Client: The target is a DUF86 domain-containing protein from Methanoplanus.

Target sequence: MGTEYDRTFTILSNIKKYYREYEEITGEGGIPKRDEVLRYHSVSMILFTLMNLSFELGEEIISIKKLEIPRSYRDIFNVLSNAGLISEDLKGKMSSFVFYRNQLAHQYATFDEADLGIISENIDSLCDFVSLMAEIIAEDN

Starting nanobody: QVQLVESGGGLVQAGGSLRLSCAASGSTSSAILTGWYRQAPGKQRELVAAINFLGGPIYADSVKGRFTLSRDNAKNTVYLQMNSLKPEDTAVYYCNVFMGKNYWGQGTQVTVSS

Structure prediction before any mutation:
């Protein structure tokens, strides 16, 4: 029997899967350069997917907690911060991922390994956000 | 279904150590969080330590540096090493696995005397 949290469990499971794939690809060779065609596009798509799933997780928490409906991806984190569910510092870090997610979605031809490097250097903040949402889900169940 | 059995609680003097164990029966491969909560009389149950869905540890601020979480996958067992115990650590400690819903152990009493 499904619960209002069933979708969040699916999202978390997928984040876990893609994060492990990210670690497998980057663990030995680091961040790929553009001329490493298979690794570069795989890591780019994995990071794109991880950012989208993290934003969706935030949206699901907002819906479950009956908070104000966000107007944009960036607004997800404003709503969560105003509700006291994430810190101002984490809000700022997650907002920067919205920028890179939009570059991947709309400006992929100019996206490069320097941009990948920045995402990778800050991936811990994405993981912190997801872990905090998982704690909220666990406590509510 | 998963069943959780805690052991290792007891009475200890301040500054002492205890090691809690939580053995799980059944698969926990889909767990989102695995760890320990505690509840002192008149207080809300609080997270003490957990292994998050990426395998990294989470610790409550009040126990950082004193408690260490570890896991033995072969035995399907999670451990909480509690060092430098304080009277404020007195509580019932519950093992928890979150995977689709929360699974709880029966709790084990930890009492820290001054």
């Amino acid at each position: 029997m499904g619960t209002e949290y069933d979708r969040t469990f699916t999202i978390l499971s997928n984040i876990k899967k893609y994060y492990r794939e990210y670690e497998e690809i980057t663990g030995e060779g680091g961040i790929p350069k553009r001329d490493e065609v298979l690794r570069y596009h795989s890591v780019s798509m994995i990071l794109f997917t991880l950012m989208n799933l993290s934003f969706e997780l935030g949206e699901e928490i907002i819906s479950i907690k009956k908070l104000e409906i966000p107007r944009s991806y960036r607004d997800i984190f404003n709503v969560l911060s105003n509700a006291g569910l994430i810190s101002e510092d984490l809000k700022g870090k997650m907002s920067s991922f919205v920028f890179y997610r939009n570059q991947l979605a709309h400006q992929y031809a100019t996206f490069d390994e320097a941009d990948l490097g920045i995402i990778s250097e800050n991936i811990d903040s994405l993981c912190d956000f997801v872990s905090l949402m998982a704690e909220i889900i666990a406590e509510d169940n | 279904q998963v069943q959780l059995v805690e052991s290792g609680g007891g009475l200890v003097q301040a500054g002492g150590s205890l090691r809690l164990s939580c053995a799980a029966s059944g698969s926990t491969s889909s767990a989102i969080l695995t760890g320990w909560y505690r509840q002192a009389p008149g207080k809300q149950r609080e997270l003490v330590a957990a292994i998050n869905f990426l395998g990294g540890p989470i610790y409550a601020d009040s126990v950082k540096g004193r408690f260490t979480l570890s896991r033995d996958n072969a035995k399907n067992t999670v451990y909480l090493q509690m060092n430098s115990l304080k009277p404020e650590d007195t509580a019932v400690y519950y093992c928890n696995v979150f995977m689709g819903k929360n699974y709880w152990g029966q709790g084990t009493q930890v009492t820290v005397s001054s």

Consultant: Every structure and binding effect discussed here is a computed prediction, not a measurement.

Client: Numbering each chain sequentially, what does Ala31His do in the nanobody's CDR1?

Consultant: It scores below the starting design, which remains the template. Neither sequence has a reliably modelled position on the target, so there are no trustworthy contacts to explain the drop.

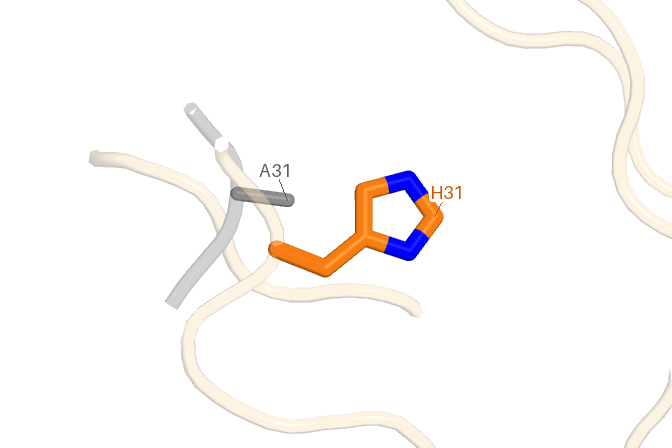
Ala31His, with the old side chain gray and the new one orange; target residues are blue in close-ups, but none is near enough to appear here. Dashes in these pictures mark polar contacts in a single prediction; only those that persist from model to model count as bonds in the text.

Client: What about Asn102Tyr, in CDR3?

Consultant: Predicted affinity falls, and the change is dropped. Tyrosine offers a large ring and a hydroxyl in place of a small amide, but the nanobody's placement stays too uncertain to say what either meets.

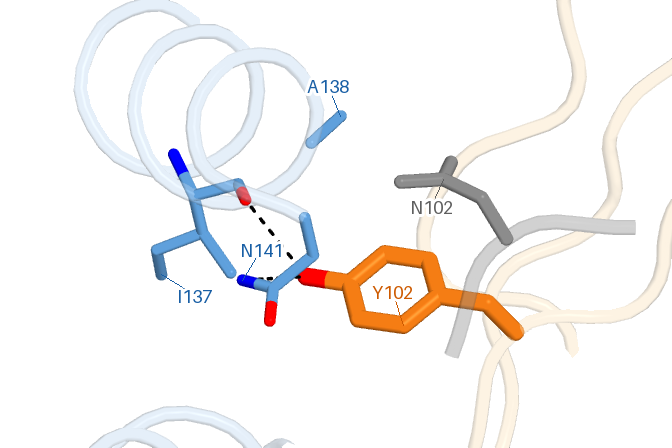
Asn102Tyr, shown with target residues Ile137, Ala138 and Asn141.

Client: And Phe98Gln, in the same loop?

Consultant: That variant is inferior by the score, so Phe98 stays. Trading an aromatic ring for a polar amide removes hydrophobic surface, though with no dependable binding arrangement before or after, I cannot tie the result to a contact.

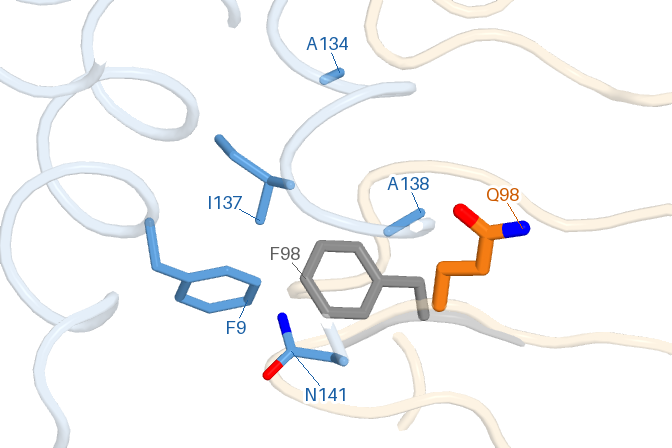
Phe98Gln, with target residues Phe9, Ala134, Ile137, Ala138 and Asn141.

Client: How does Asn102His fare?

Consultant: Predicted affinity rises sharply, and this becomes the template. The nanobody now takes up a well-defined position, with His102 resting against the target's Ala138 and hydrogen-bonding to its backbone. Histidine's compact ring combines a flat surface with polar nitrogens, which may suit this spot at the end of a helix. Asparagine and tyrosine can form hydrogen bonds too, so the particular geometry probably matters.

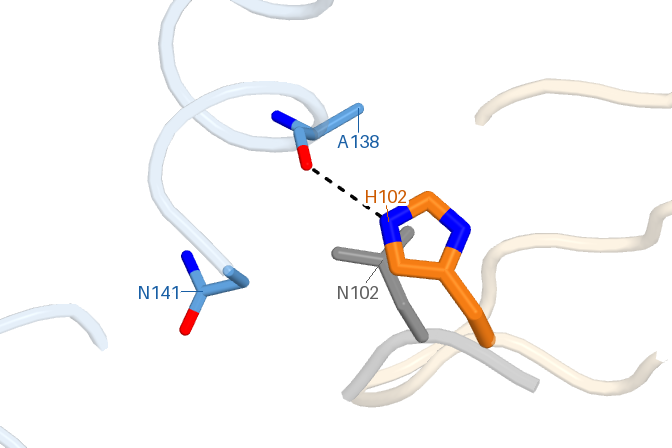
Asn102His, beside target residues Ala138 and Asn141.

Client: What happens with His102Met?

Consultant: It scores far below the template, which keeps its histidine. The contacts with the target's Ala138 are no longer resolved, and the whole placement becomes uncertain again. Methionine is flexible and has no side-chain hydrogen-bond donor, which suggests that hydrophobic bulk alone is not enough here.

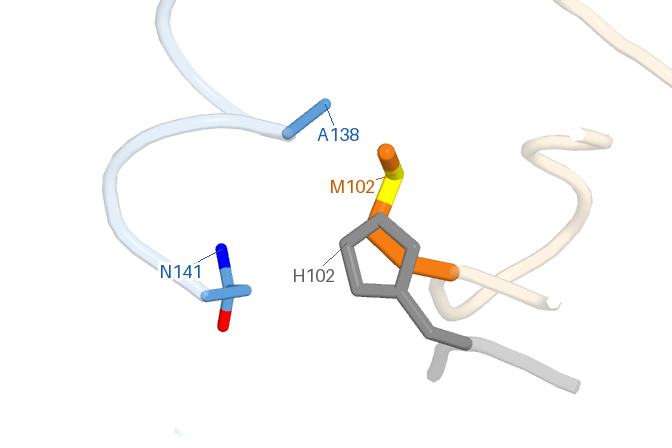
His102Met, with the target's Ala138 and Asn141.

Client: What does Gly100Arg do in CDR3?

Consultant: It is predicted to be helpful and joins His102 in the template. Glycine only grazes the target's Phe9, whereas arginine lies against that ring and forms a salt bridge with the target's Asp6. In CDR2, the nanobody's Phe53 also gains contact with Ala134. A long side chain with a charged tip suits an aromatic residue beside an acid, though this variant cannot separate those contributions.

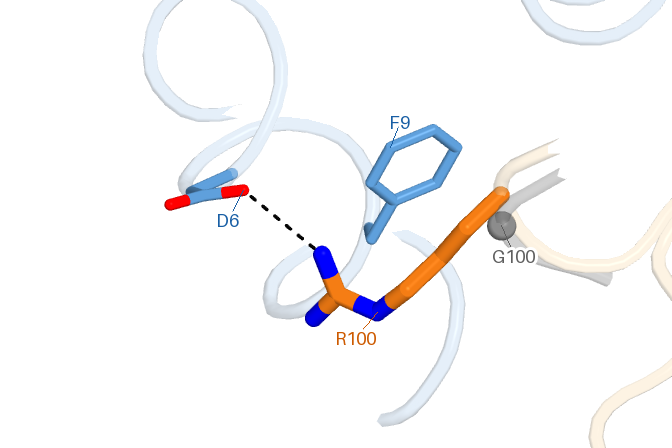
Gly100Arg, next to target residues Asp6 and Phe9.

Client: And Ser29Glu, over in CDR1?

Consultant: It scores level with the template, so Ser29 stays. Both residues hydrogen-bond to the target's Lys16 through their backbone, which needs no particular side chain. Glutamate adds a salt bridge with the target's Arg20, and the nanobody's Asn52 comes against Ser131, without a net benefit. Perhaps the charge pair only repays the cost of shedding water.

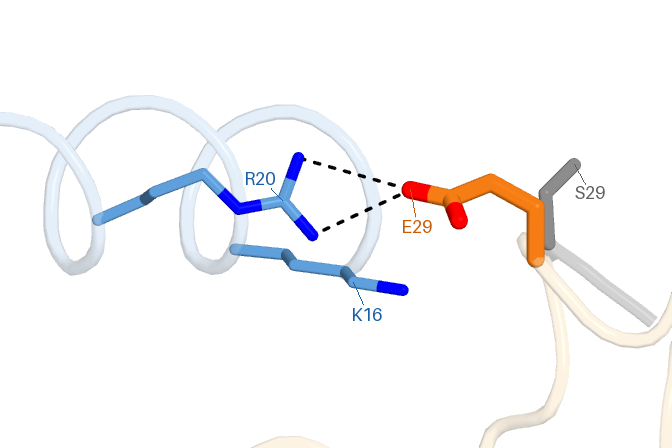
Ser29Glu, with target residues Lys16 and Arg20.

Client: How does Phe98Leu compare?

Consultant: Predicted affinity falls steeply, and the change is rejected. In the template, Phe98 nestles among the target's Phe9, Ile137, Ala138 and Asn141; with leucine, the complex has no reliable arrangement. Leucine is hydrophobic but smaller and not flat. Given that glutamine also lost ground, I infer that this largely nonpolar patch favors a broad aromatic ring.

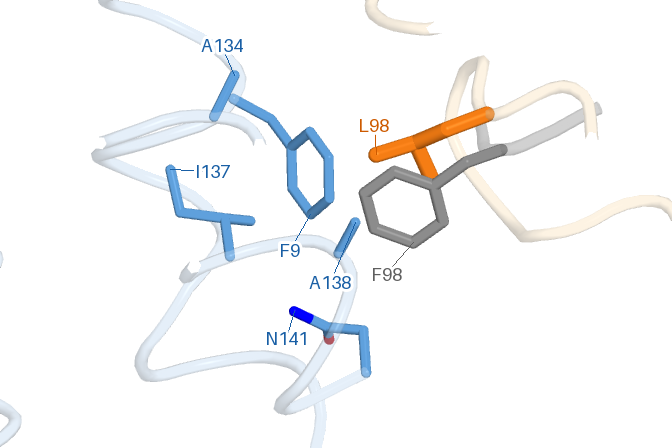
Phe98Leu, among target residues Phe9, Ala134, Ile137, Ala138 and Asn141.

Client: What comes of Gly56Ile, in CDR2?

Consultant: The variant is superior by the score, so the template now carries Ile56, Arg100 and His102. Glycine makes no lasting contact with the target, while isoleucine brushes its Cys127 and Ser131. Such light contact hardly explains the gain. Replacing a flexible glycine might steady the loop, but that is an inference.

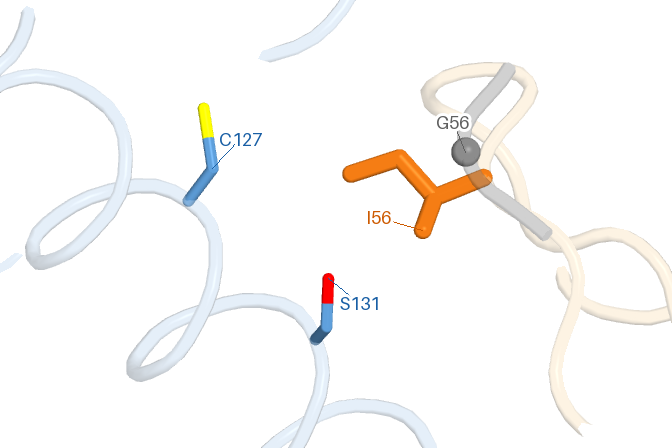
Gly56Ile, near target residues Cys127 and Ser131.

Client: What is the effect of Ile32Ser, in CDR1?

Consultant: It is predicted to be very harmful, and Ile32 is retained. Isoleucine sits snugly against the target's Phe9 and Leu12, which serine scarcely reaches. A small polar side chain probably leaves these hydrophobic helix residues poorly covered, giving up the benefit of burying them away from water.

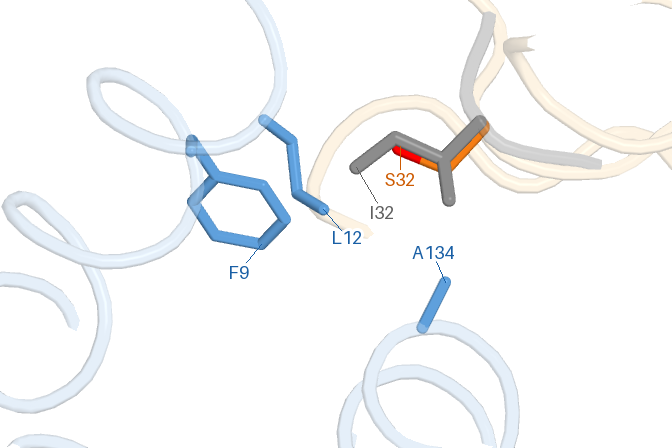
Ile32Ser, with target residues Phe9, Leu12 and Ala134.

Client: And Phe53Trp, in CDR2?

Consultant: Predicted affinity falls, so the template is unchanged. Phe53 lies against the target's Leu12, Ile15, Lys16, Val130 and Ala134. Tryptophan loses Leu12 and Ala134, reaches Tyr19, Cys127 and Ser131, and hydrogen-bonds to that serine. Meanwhile the nanobody's Asn52 loses its own hydrogen bond to Ser131, and its Ile58 leaves Glu135. The larger ring appears to gain its new contacts at its neighbors' expense.

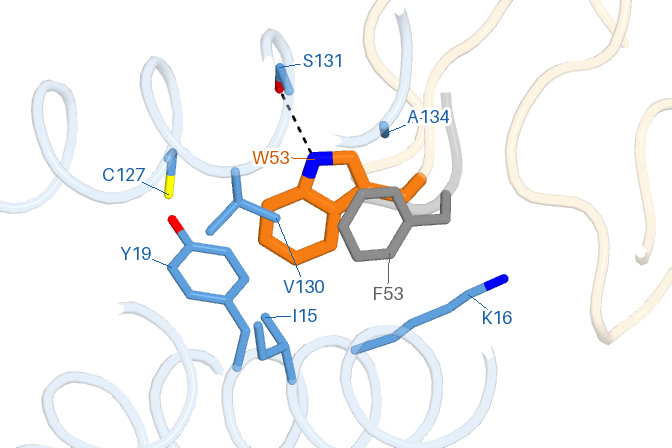
Phe53Trp, with target residues Ile15, Lys16, Tyr19, Cys127, Val130, Ser131 and Ala134.

Client: What about Phe53Leu?

Consultant: That is predicted to be harmless, but with no advantage it is not adopted. Leucine keeps the target's Leu12 and Lys16 while letting go of Ile15, Val130 and Ala134. The nanobody's neighboring Leu54 picks up Val130, which may compensate. This site seems to accept a smaller hydrophobic residue more readily than a larger one.

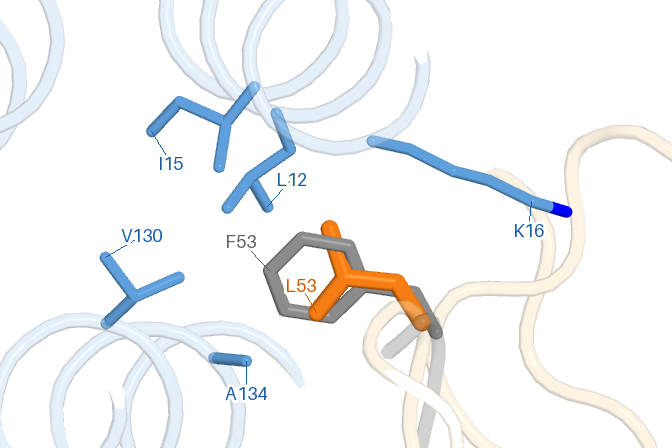
Phe53Leu, with target residues Leu12, Ile15, Lys16, Val130 and Ala134.

Client: How does Arg100Met do?

Consultant: Predicted affinity holds about steady, and Arg100 stays. Methionine still leans on the target's Phe9 but cannot form the salt bridge with Asp6. That suggests the advantage over glycine comes more from a long side chain covering Phe9 than from the charge.

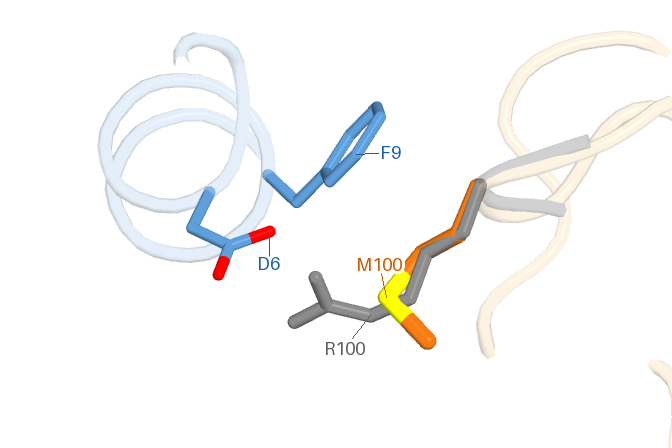
Arg100Met, beside the target's Asp6 and Phe9.

Client: And Ile56Gln?

Consultant: It is on a par with the template by the score, so Ile56 is kept. Isoleucine skims the target's Cys127 and Ser131, and glutamine just as lightly skims Tyr19 and Cys127. Since polar and nonpolar side chains do equally well, replacing glycine may matter more than any specific contact.

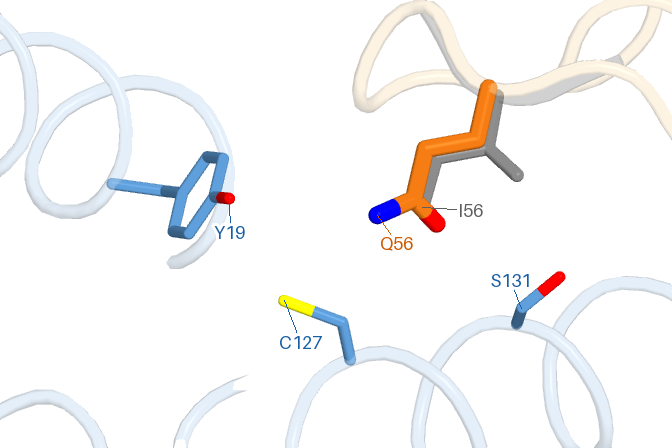
Ile56Gln, near target residues Tyr19, Cys127 and Ser131.

Client: What does His102Val give?

Consultant: A variant far inferior by the score, which is set aside. The hydrogen bond and close fit with the target's Ala138 disappear, and valine only grazes Met1. The nanobody's Ile32 gains contact with Ile137, and its Phe98 with Met1, without making up the loss. As with methionine, a nonpolar side chain apparently cannot replace histidine's polar ring.

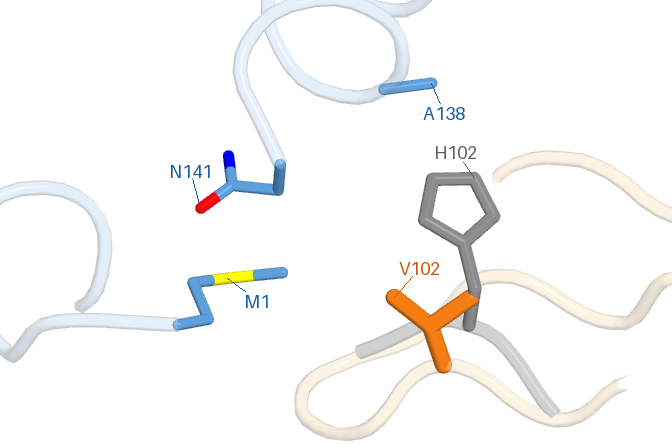
His102Val, with target residues Met1, Ala138 and Asn141.

Client: What happens with Asn52Tyr, in CDR2?

Consultant: The change is predicted to be strongly harmful, so Asn52 stays. Asparagine hydrogen-bonds to the target's Ser131; tyrosine instead presses against Ser131 and Glu135 without that bond. The nanobody's Leu54 gains Val130, but its Phe53 loses Ala134 and its Ile58 loses Glu135. The bulky ring probably pushes the loop out of its close fit along this helix.

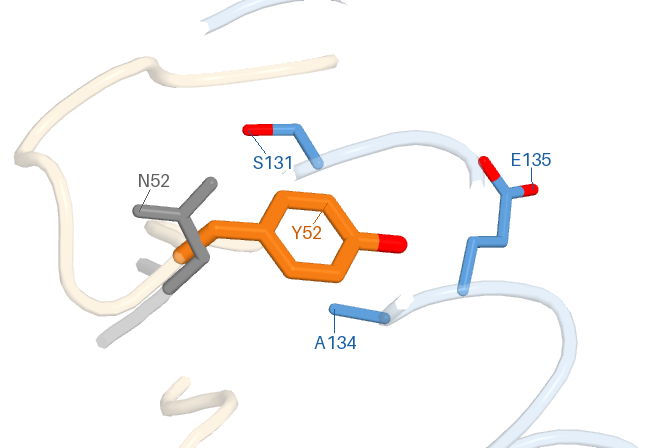
Asn52Tyr, with target residues Ser131, Ala134 and Glu135.

Client: Which design comes out best overall?

Consultant: The one carrying Gly56Ile, Gly100Arg and Asn102His. It scores far above the starting nanobody, and its interface is modelled with confidence.

Final sequence: QVQLVESGGGLVQAGGSLRLSCAASGSTSSAILTGWYRQAPGKQRELVAAINFLGIPIYADSVKGRFTLSRDNAKNTVYLQMNSLKPEDTAVYYCNVFMRKHYWGQGTQVTVSS

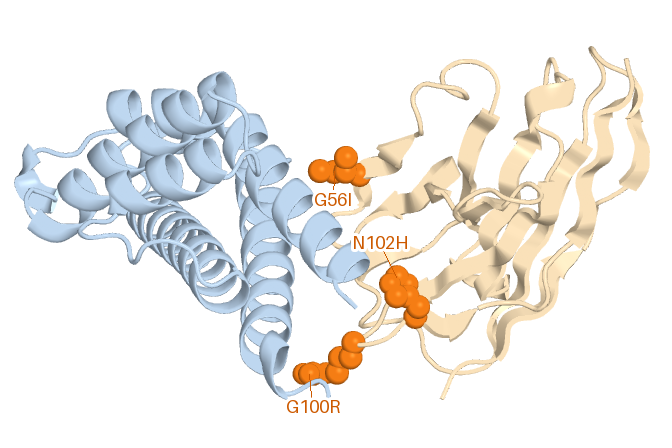
The whole final complex, with the target pale blue, the nanobody pale orange and the side chains that differ from the start as orange spheres.

Client: So what does this target want from a binder?

Consultant: The predictions favor hydrophobic coverage of its helical face, with well-placed hydrogen bonds alongside. In the nanobody, that means aromatic Phe98 against the target's Phe9, Ile137 and Ala138, and hydrophobic Ile32 against Phe9 and Leu12. His102 suits Ala138 and its backbone better than any alternative tried, and compact, polar Asn52 suits Ser131.

Other nanobody positions allow more choice. Position 53 takes phenylalanine or leucine near the target's Leu12 and Lys16, position 100 takes a long arginine or methionine over Phe9, and position 56 does better with isoleucine or glutamine than with glycine. Leu54 meets the target's Tyr19 and Cys127, and Ile58 meets Glu135, though neither was varied.

The predictions argue against shrinking the nanobody's Ile32 or Phe98, replacing His102, or crowding CDR2 with tyrosine at 52 or tryptophan at 53. Salt bridges to the target's Asp6 and Arg20 appear optional, so the modelled priority is a close fit that preserves neighboring contacts.